# Nanobody substitutions against an AsnC family regulator

A helical lysine near the target's N-terminus marked the binding site, touching two loops of the starting nanobody and pairing with an aspartate in the remaining one. The target was an AsnC family transcriptional regulatory protein from Bacteroidota, possibly a single domain of it. All structures and effects were computed, and none was confirmed experimentally.

Target: MQIDKLNWAILAELQKDARMAVKDIAKTVGLSSPAVSERIQKLEDLGIIKGYTAKIDIEALGYPLGVYISIKIRYGQTQNFMDFVKTVPEIFECHQLTGRDCMQMKGHVKNPTHLQNLNSRLGAFGELTTSLILSSVISGKVLEGEMPLQV

Starting nanobody: QVQLQESGGGLVQAGGSLRLSCAVSGSSLIINGADWYRQAPGKQRELVASLVGNRPPKYADSVKGRFTITRDNAKNTVYLQMNSLKPEDTAVYYCHAELIASVDSTEAYSYWGQGTQVTVSS

Folding the sequences together gives this model.
């Protein structure tokens, strides 16, 4: 699937501000508003734009400790864990990784006592390794165009 | 036949300047976005400058502050002003542009120019 320069520009603007008015996107990319609207609709129909969300400051909302948690799930518990983790409000992402049947989670907690509680609940399913996020070097980088290396 | 025609290349001494032009021929299509690429012998083609609509231009780090890409809508032409030229700027420079029929177009057509040689002597 090939994305032209205009569609890349539209995608870049929406990644920066999804609430940008179509008229302002159109002015920026040098097209009419109807043309931009049609291009956006096509990008949505193709699944290139998967949706729109708000970003929130979870730290300001009382959960300043970001963590990554890896779990080596005990034999026979994988489906049970996948069902359970969907109900855990502290966990925002959970991915099954290649290799040793490891899942890796990203979450936020209020304090170390909260982290201990979370680990206890997850630990029922396997062995945990918990890492505290000390800082984020890159977060939410916009994809501006084709990456130089193609595979 | 729609064609992009580069011009303005040539031989210049280090520290000198050139202005490359990229114009549409054989059509009333207009340039909405354009890139300048360059390719030196034995090297891969690299992006030098990019301009899309009214967004700020982008430049390769190696040319920032020395090269300026601009568009003249009245002449339907894109330019690359190259100042403070260095021997390492020696390459064939290619225009790659997206053309549209009008601002109402939902489709764009992509073309490459044939290239123009820039040689910077020390």
């Amino acid at each position: 699937m090939q994305i032209d320069k205009l569609n890349w520009a539209i995608l870049a603007e929406l990644q920066k501000d999804a609430r940008m008015a179509v008229k302002d996107i159109a002015k920026t990319v040098g097209l009419s508003s109807p043309a931009v609207s049609e291009r956006i609709q096509k990008l949505e129909d193709l699944g290139i734009i998967k949706g729109y969300t708000a970003k929130i400051d979870i730290e300001a909302l009382g959960y300043p400790l970001g963590v990554y948690i890896s779990i080596k799930i005990r034999y026979g518990q994988t489906q049970n864990f996948m069902d359970f983790v969907k109900t855990v409000p502290e966990i925002f992402e959970c991915h099954q990784l290649t290799g040793r049947d490891c899942m890796q989670m990203k979450g936020h907690v209020k304090n170390p006592t909260h982290l201990q509680n979370l680990n206890s609940r997850l630990g029922a399913f396997g062995e945990l390794t918990t890492s505290l996020i000390l800082s984020s070097v890159i977060s939410g980088k916009v994809l501006e165009g084709e990456m130089p290396l193609q595979v | 036949q729609v064609q992009l025609q580069e011009s303005g290349g040539g031989l210049v001494q280090a520290g000198g300047s050139l202005r490359l032009s990229c114009a549409v021929s054989g059509s009333s299509l207009i340039i909405n976005g354009a890139d300048w690429y360059r390719q030196a012998p034995g090297k891969q083609r690299e992006l030098v400058a990019s301009l899309v609509g009214n967004r700020p231009p982008k430049y390769a780090d190696s040319v920032k502050g020395r090269f300026t890409i601009t568009r003249d809508n009245a002449k339907n032409t894109v330019y690359l002003q190259m100042n403070s030229l260095k021997p390492e700027d020696t390459a064939v420079y290619y225009c790659h542009a997206e053309l549209i029929a009008s601002v109402d177009s939902t489709e764009a057509y992509s073309y490459w120019g044939q290239g123009t040689q820039v040689t910077v002597s020390s």

Numbering is sequential along each chain. Each candidate was built from, and compared with, the best design up to that point, called the template.

## Val103Glu/Thr106Leu

In the binder's CDR3, Val103 lay against target Leu31 and hydrogen-bonded through its backbone to target Ser32, while Thr106 rested on the target's helical Ala35 and Glu38. With Val103Glu/Thr106Leu, the target was predicted to be held more tightly, and the candidate became the template.

Both positions kept their packing partners, and Glu103 retained the backbone-to-backbone bond. Binder Ser105 and Ala108 gained contacts with target Arg39 and Asp4, respectively. The loop may have settled more closely, but neither substitution could be credited alone.

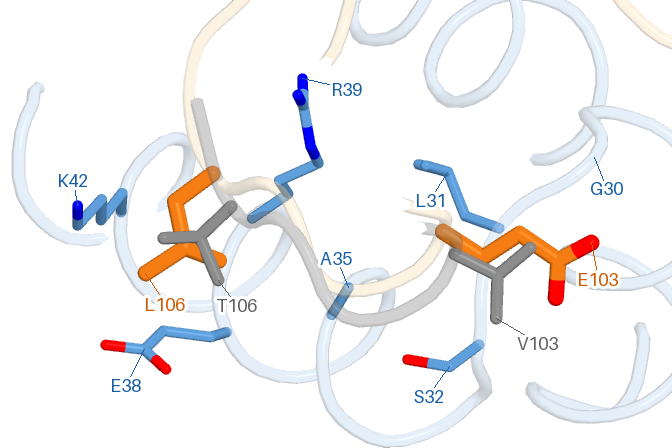
Val103Glu/Thr106Leu, with old side chains in gray, new ones in orange and target residues, including Leu31, Ser32, Ala35 and Glu38, in blue. Throughout, dashed lines are the polar contacts of just the one model drawn; only those that persist from model to model count as bonds in the text.

## Gly53Gln

Gly53 in CDR2 only grazed target Thr28 and Val29. The computed effect of Gly53Gln on binding was strongly unfavorable, and the template was retained. No reliable pose emerged, but a side chain here plausibly disturbed the close approach of CDR2 to the target backbone.

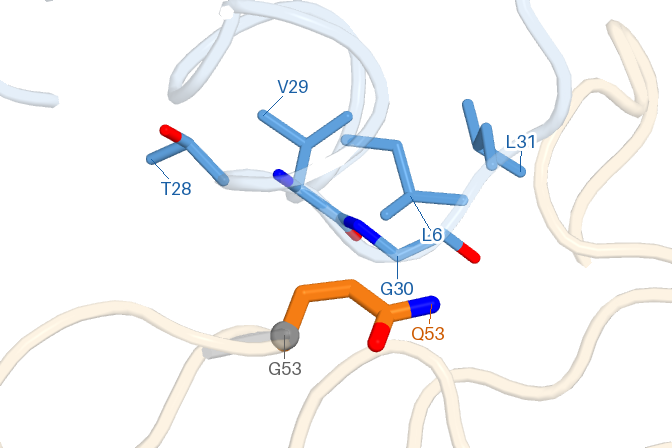
Gly53Gln laid onto the template's pose, with target Thr28, Val29 and Gly30.

## Gly33Ala

Gly33 in CDR1 made marginal contact with target Lys5. In silico, the Gly33Ala variant's affinity improved over the template, and the substitution was carried forward. Ala33 packed against Lys5, and binder Glu103 gained packing on target Ser32. The methyl group probably filled a small space beside the lysine's hydrocarbon stem.

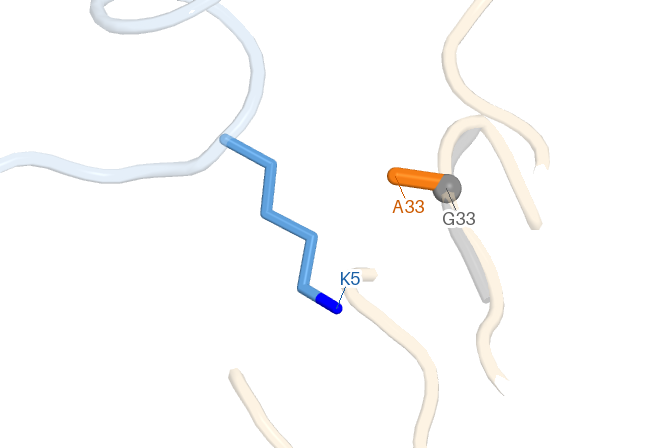
Gly33Ala beside target Lys5.

## Ala33Phe/Arg55Leu

Binder Ala33 rested on target Lys5. Arg55 in CDR2 formed salt bridges with target Glu13 and Glu144, lay against Ala9 and Thr28 near Lys16, and shared a backbone hydrogen bond with Thr28. Ala33Phe/Arg55Leu was predicted to hold the target far more weakly and was discarded.

The complex could not be modelled with confidence. Leucine cannot form salt bridges, and phenylalanine may have crowded Lys5, but the two effects were not separated.

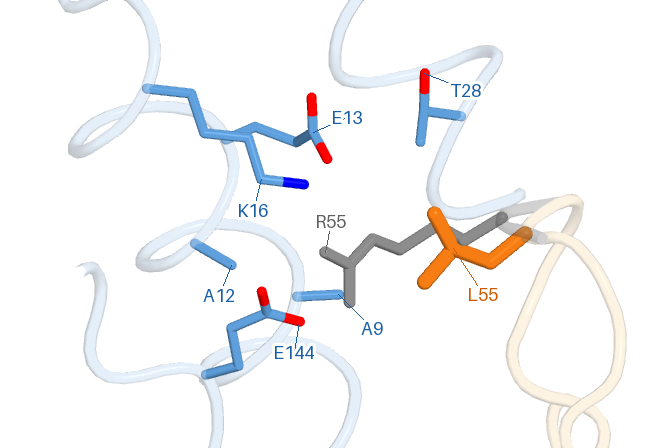
Arg55Leu with target Ala9, Glu13, Lys16, Thr28 and Glu144.

## Ile100Phe

Ile100 in CDR3 lightly brushed target Leu6 and Leu31. The modelled effect of Ile100Phe on binding was strongly unfavorable, so the template stood. Although two leucines might seem to suit an aromatic ring, no dependable pose was found. The ring may have been too large or altered the loop's shape.

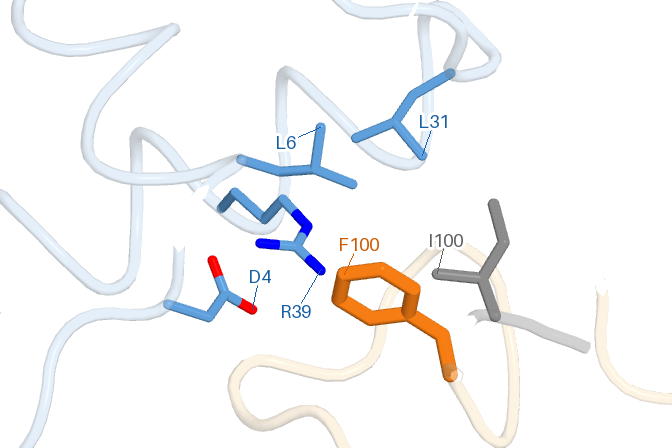
Ile100Phe with target Asp4, Leu6, Leu31 and Arg39.

## Asn32Ala

Asn32 in CDR1 hydrogen-bonded to the backbone of target Val29. The Asn32Ala variant's computed affinity rose above that of the template, which it replaced.

Ala32 gave up that bond and packed on target Leu6, while binder Ala108 gained a backbone hydrogen bond to target Asp4. A compact side chain apparently suited the space beside the leucine better than a larger amide.

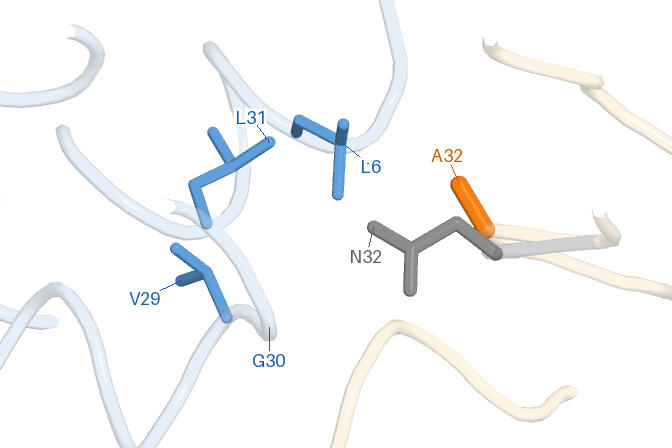
Asn32Ala with target Leu6, Val29, Gly30 and Leu31.

## Ala108Leu

Ala108 in CDR3 touched target Asp4 and hydrogen-bonded to it through the backbone. With Ala108Leu, a weaker hold on the target was predicted, and alanine was kept.

Leu108 reached target Leu6 as well as Asp4 but lost the hydrogen bond. Binder Glu98 also lost its contact with Asp4 and its bond to the backbone of target Lys5. The added bulk probably displaced CDR3 from this segment.

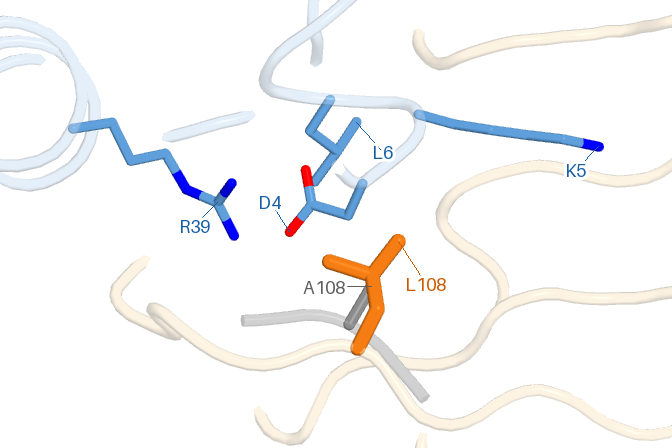
Ala108Leu with target Asp4, Lys5 and Leu6.

## Lys58Arg

Lys58 in CDR2 formed a salt bridge with Glu144, in a target loop. The predicted effect of Lys58Arg on binding was essentially null, and the template was unchanged. Arg58 touched Glu144 without forming the bridge, suggesting that this particular pairing was not decisive.

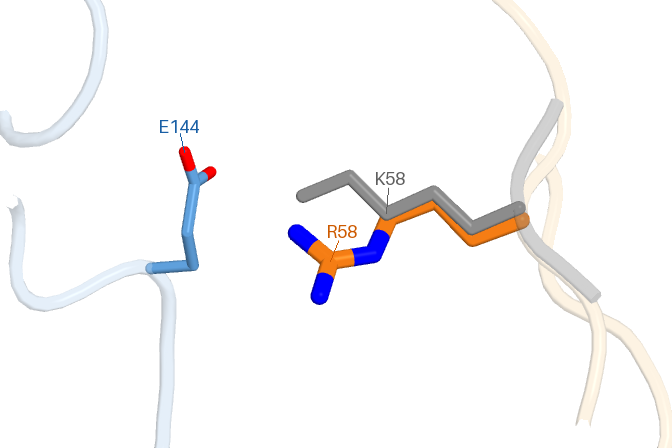
Lys58Arg beside target Glu144.

## Glu98Gln

Glu98 in CDR3 lay against target Asp4 and Lys5 and hydrogen-bonded to the Lys5 backbone, with its charge close to the like charge of Asp4. In silico, the Glu98Gln variant's affinity was on par with the template, and glutamate stayed.

Gln98 preserved the packing and the bond while removing the repulsion. Shape and hydrogen bonding therefore seemed to matter more than the negative charge.

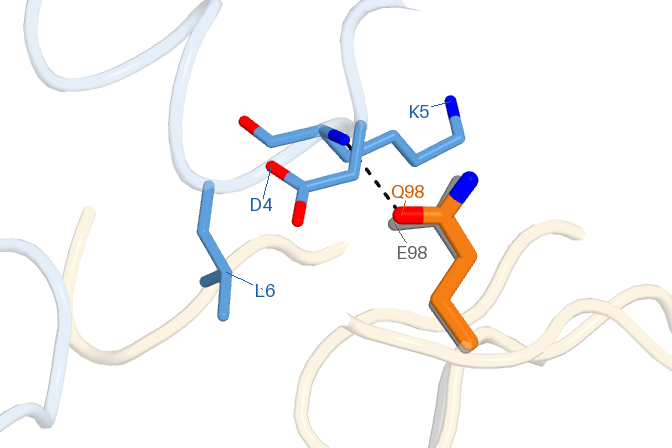
Glu98Gln with target Asp4, Lys5 and Leu6.

## Gly53Arg

Binder Gly53 skimmed target Thr28, Val29 and Gly30. Gly53Arg was expected to hold the target more weakly and was not adopted.

Arg53 packed on target Leu6, Val29 and Gly30 and bonded to the Gly30 backbone. However, binder Asn54 and Arg55 both lost their backbone hydrogen bonds to target Thr28, and Glu103 lost its packing on target Ser32. As suspected for glutamine, the side chain appeared to disrupt CDR2's backbone pairing, at a cost the new contacts did not repay.

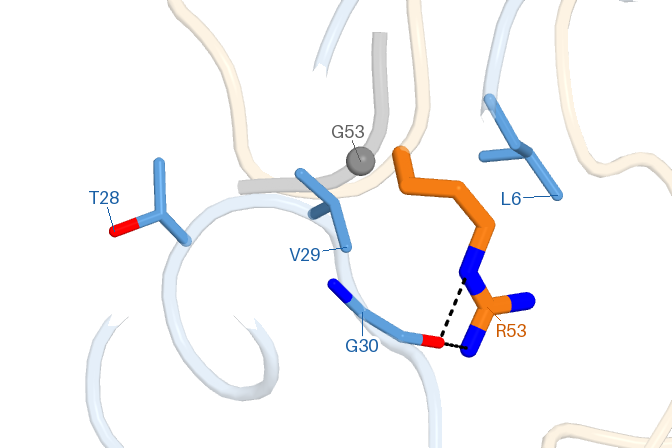
Gly53Arg with target Leu6, Thr28, Val29 and Gly30.

## Leu106Phe

Leu106 in CDR3 sat on target Ala35 and Glu38, with a backbone hydrogen bond to Arg39. The computed effect of Leu106Phe on binding was unfavorable, and leucine remained.

Phe106 kept only the Glu38 contact, and binder Glu103 no longer packed on target Ser32. The rigid ring probably fitted this helical surface less closely than leucine.

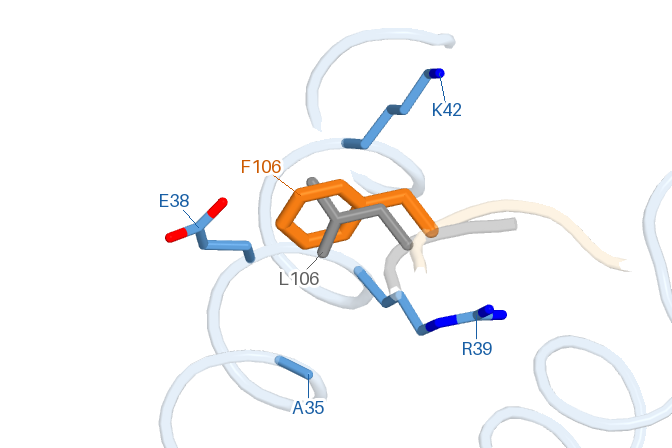
Leu106Phe with target Ala35, Glu38, Arg39 and Lys42.

## Gly53Arg/Glu98Arg

Binder Gly53 lay just at the edge of target Thr28 through Gly30, while Glu98 contacted target Asp4 and Lys5. The Gly53Arg/Glu98Arg variant's modelled affinity fell far below the template, and it was set aside without a credible pose.

The decline exceeded that of Gly53Arg alone, implicating Arg98 in this background. Although arginine could complement Asp4, its length and positive charge may have been unsuitable beside Lys5.

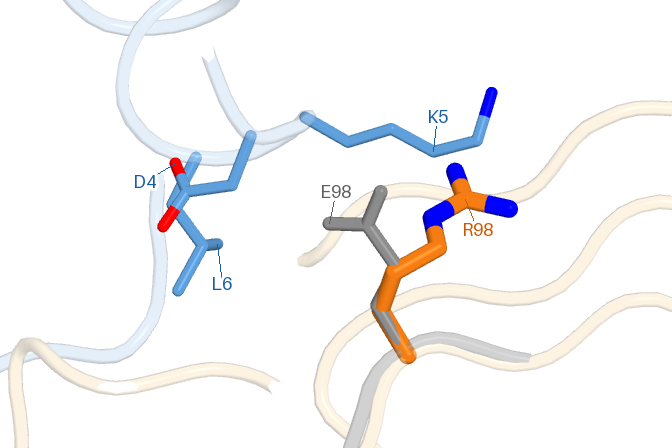
Glu98Arg laid onto the template's pose, with target Asp4, Lys5 and Leu6.

## Ser105Ala

Ser105 in CDR3 hydrogen-bonded through its backbone to target Arg39. With Ser105Ala, the target was predicted to be held about as tightly, and serine was retained. Ala105 made the same bond, so the hydroxyl appeared dispensable.

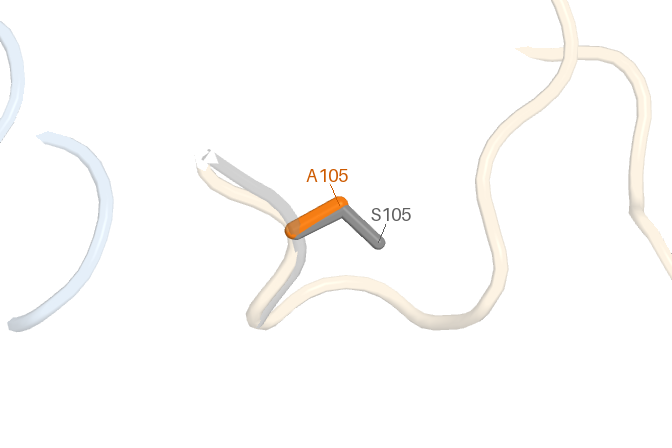
Ser105Ala, with no target residue close enough to be drawn.

## Ala33Pro/Glu107Asp

Ala33 in CDR1 packed against target Lys5, whereas Glu107 in CDR3 scarcely reached target Asp4 and Arg39. The predicted effect of Ala33Pro/Glu107Asp on binding was unfavorable, and neither substitution was kept.

Pro33 added contact with target Leu6, and Asp107 remained peripheral. Binder Val52 lost its packing on target Lys5, as did Glu103 on target Ser32. Proline may have reshaped CDR1, although a contribution from Asp107 could not be excluded.

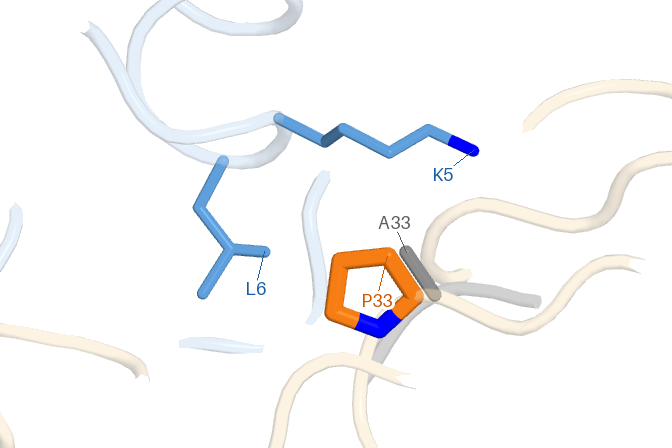
Ala33Pro with target Lys5 and Leu6.

## Ala32Ser

Binder Ala32 rested against target Leu6. In silico, the Ala32Ser variant's affinity roughly matched the template, which was retained. Serine preserved the contact, and binder Ile100 also packed on Leu6. Together with the asparagine result, this suggested that small size mattered more than polarity here.

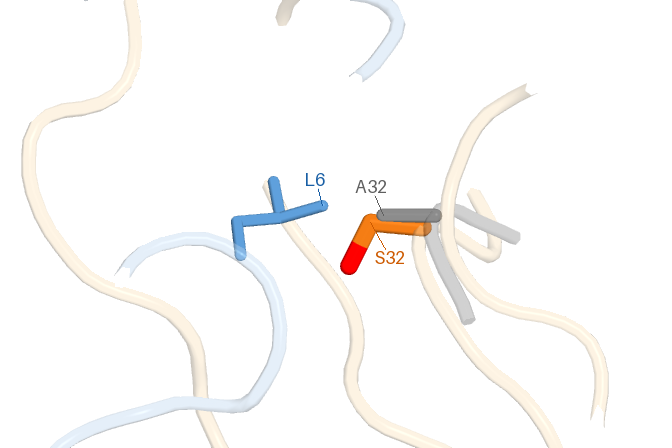
Ala32Ser beside target Leu6.

## Val52Asp/Glu103Asn

Val52 in CDR2 packed on target Lys5. Glu103 in CDR3 lay against target Leu31 and Ser32 and shared a backbone hydrogen bond with the latter. Val52Asp/Glu103Asn was predicted to hold the target far more weakly and was rejected.

No trustworthy pose was obtained. Aspartate may have placed a charge where the lysine's stem needed nonpolar contact, and asparagine may have covered Leu31 poorly, but neither was tested alone.

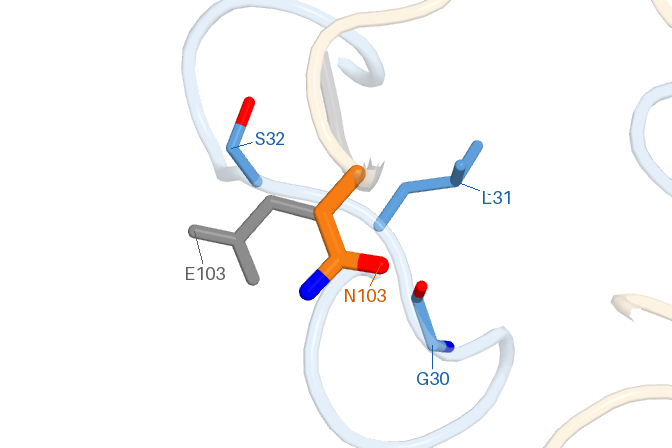
Glu103Asn with target Gly30, Leu31 and Ser32.

## The resulting design and the target's preferences

The best design carried Asn32Ala/Gly33Ala/Val103Glu/Thr106Leu. Its predicted binding was far better than that of the starting nanobody, and its modelled interface was moderately confident.

Final nanobody: QVQLQESGGGLVQAGGSLRLSCAVSGSSLIIAAADWYRQAPGKQRELVASLVGNRPPKYADSVKGRFTITRDNAKNTVYLQMNSLKPEDTAVYYCHAELIASEDSLEAYSYWGQGTQVTVSS

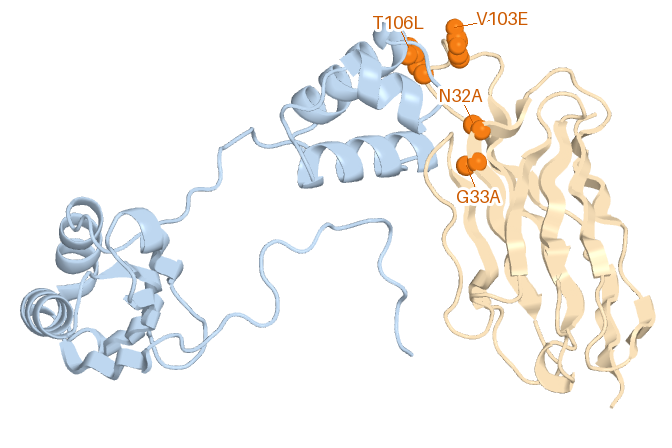
The final complex, with the target in pale blue, the binder in pale orange and side chains that differ from the start as orange spheres.

Around target Lys5 and Leu6, the predictions favored compact binder side chains: alanine or serine at position 32 and alanine at 33. Binder Val52 supplied further nonpolar packing on Lys5, and Asp35, which was never varied, paired with its charge. Beside target Asp4, glutamate or glutamine suited position 98, and alanine was preferred to leucine at 108.

In CDR2, the predictions favored glycine at 53, which apparently let Asn54 and Arg55 bond to the backbone of target Thr28. Arg55 bridged target Glu13 and Glu144, although its contribution was not isolated, and position 58 accepted lysine or arginine. In CDR3, the favored pair was Glu103 on target Leu31 and Ser32 with Leu106 on target Ala35 and Glu38. Binder Asp104 bonded to target Ser32, while serine or alanine served at 105.

The main feature to avoid was added bulk: long side chains at 53, phenylalanine at 100 or 106, and leucine at 108. Where a pose could be examined, these larger residues cost existing backbone hydrogen bonds, and predicted binding declined even when they made new contacts.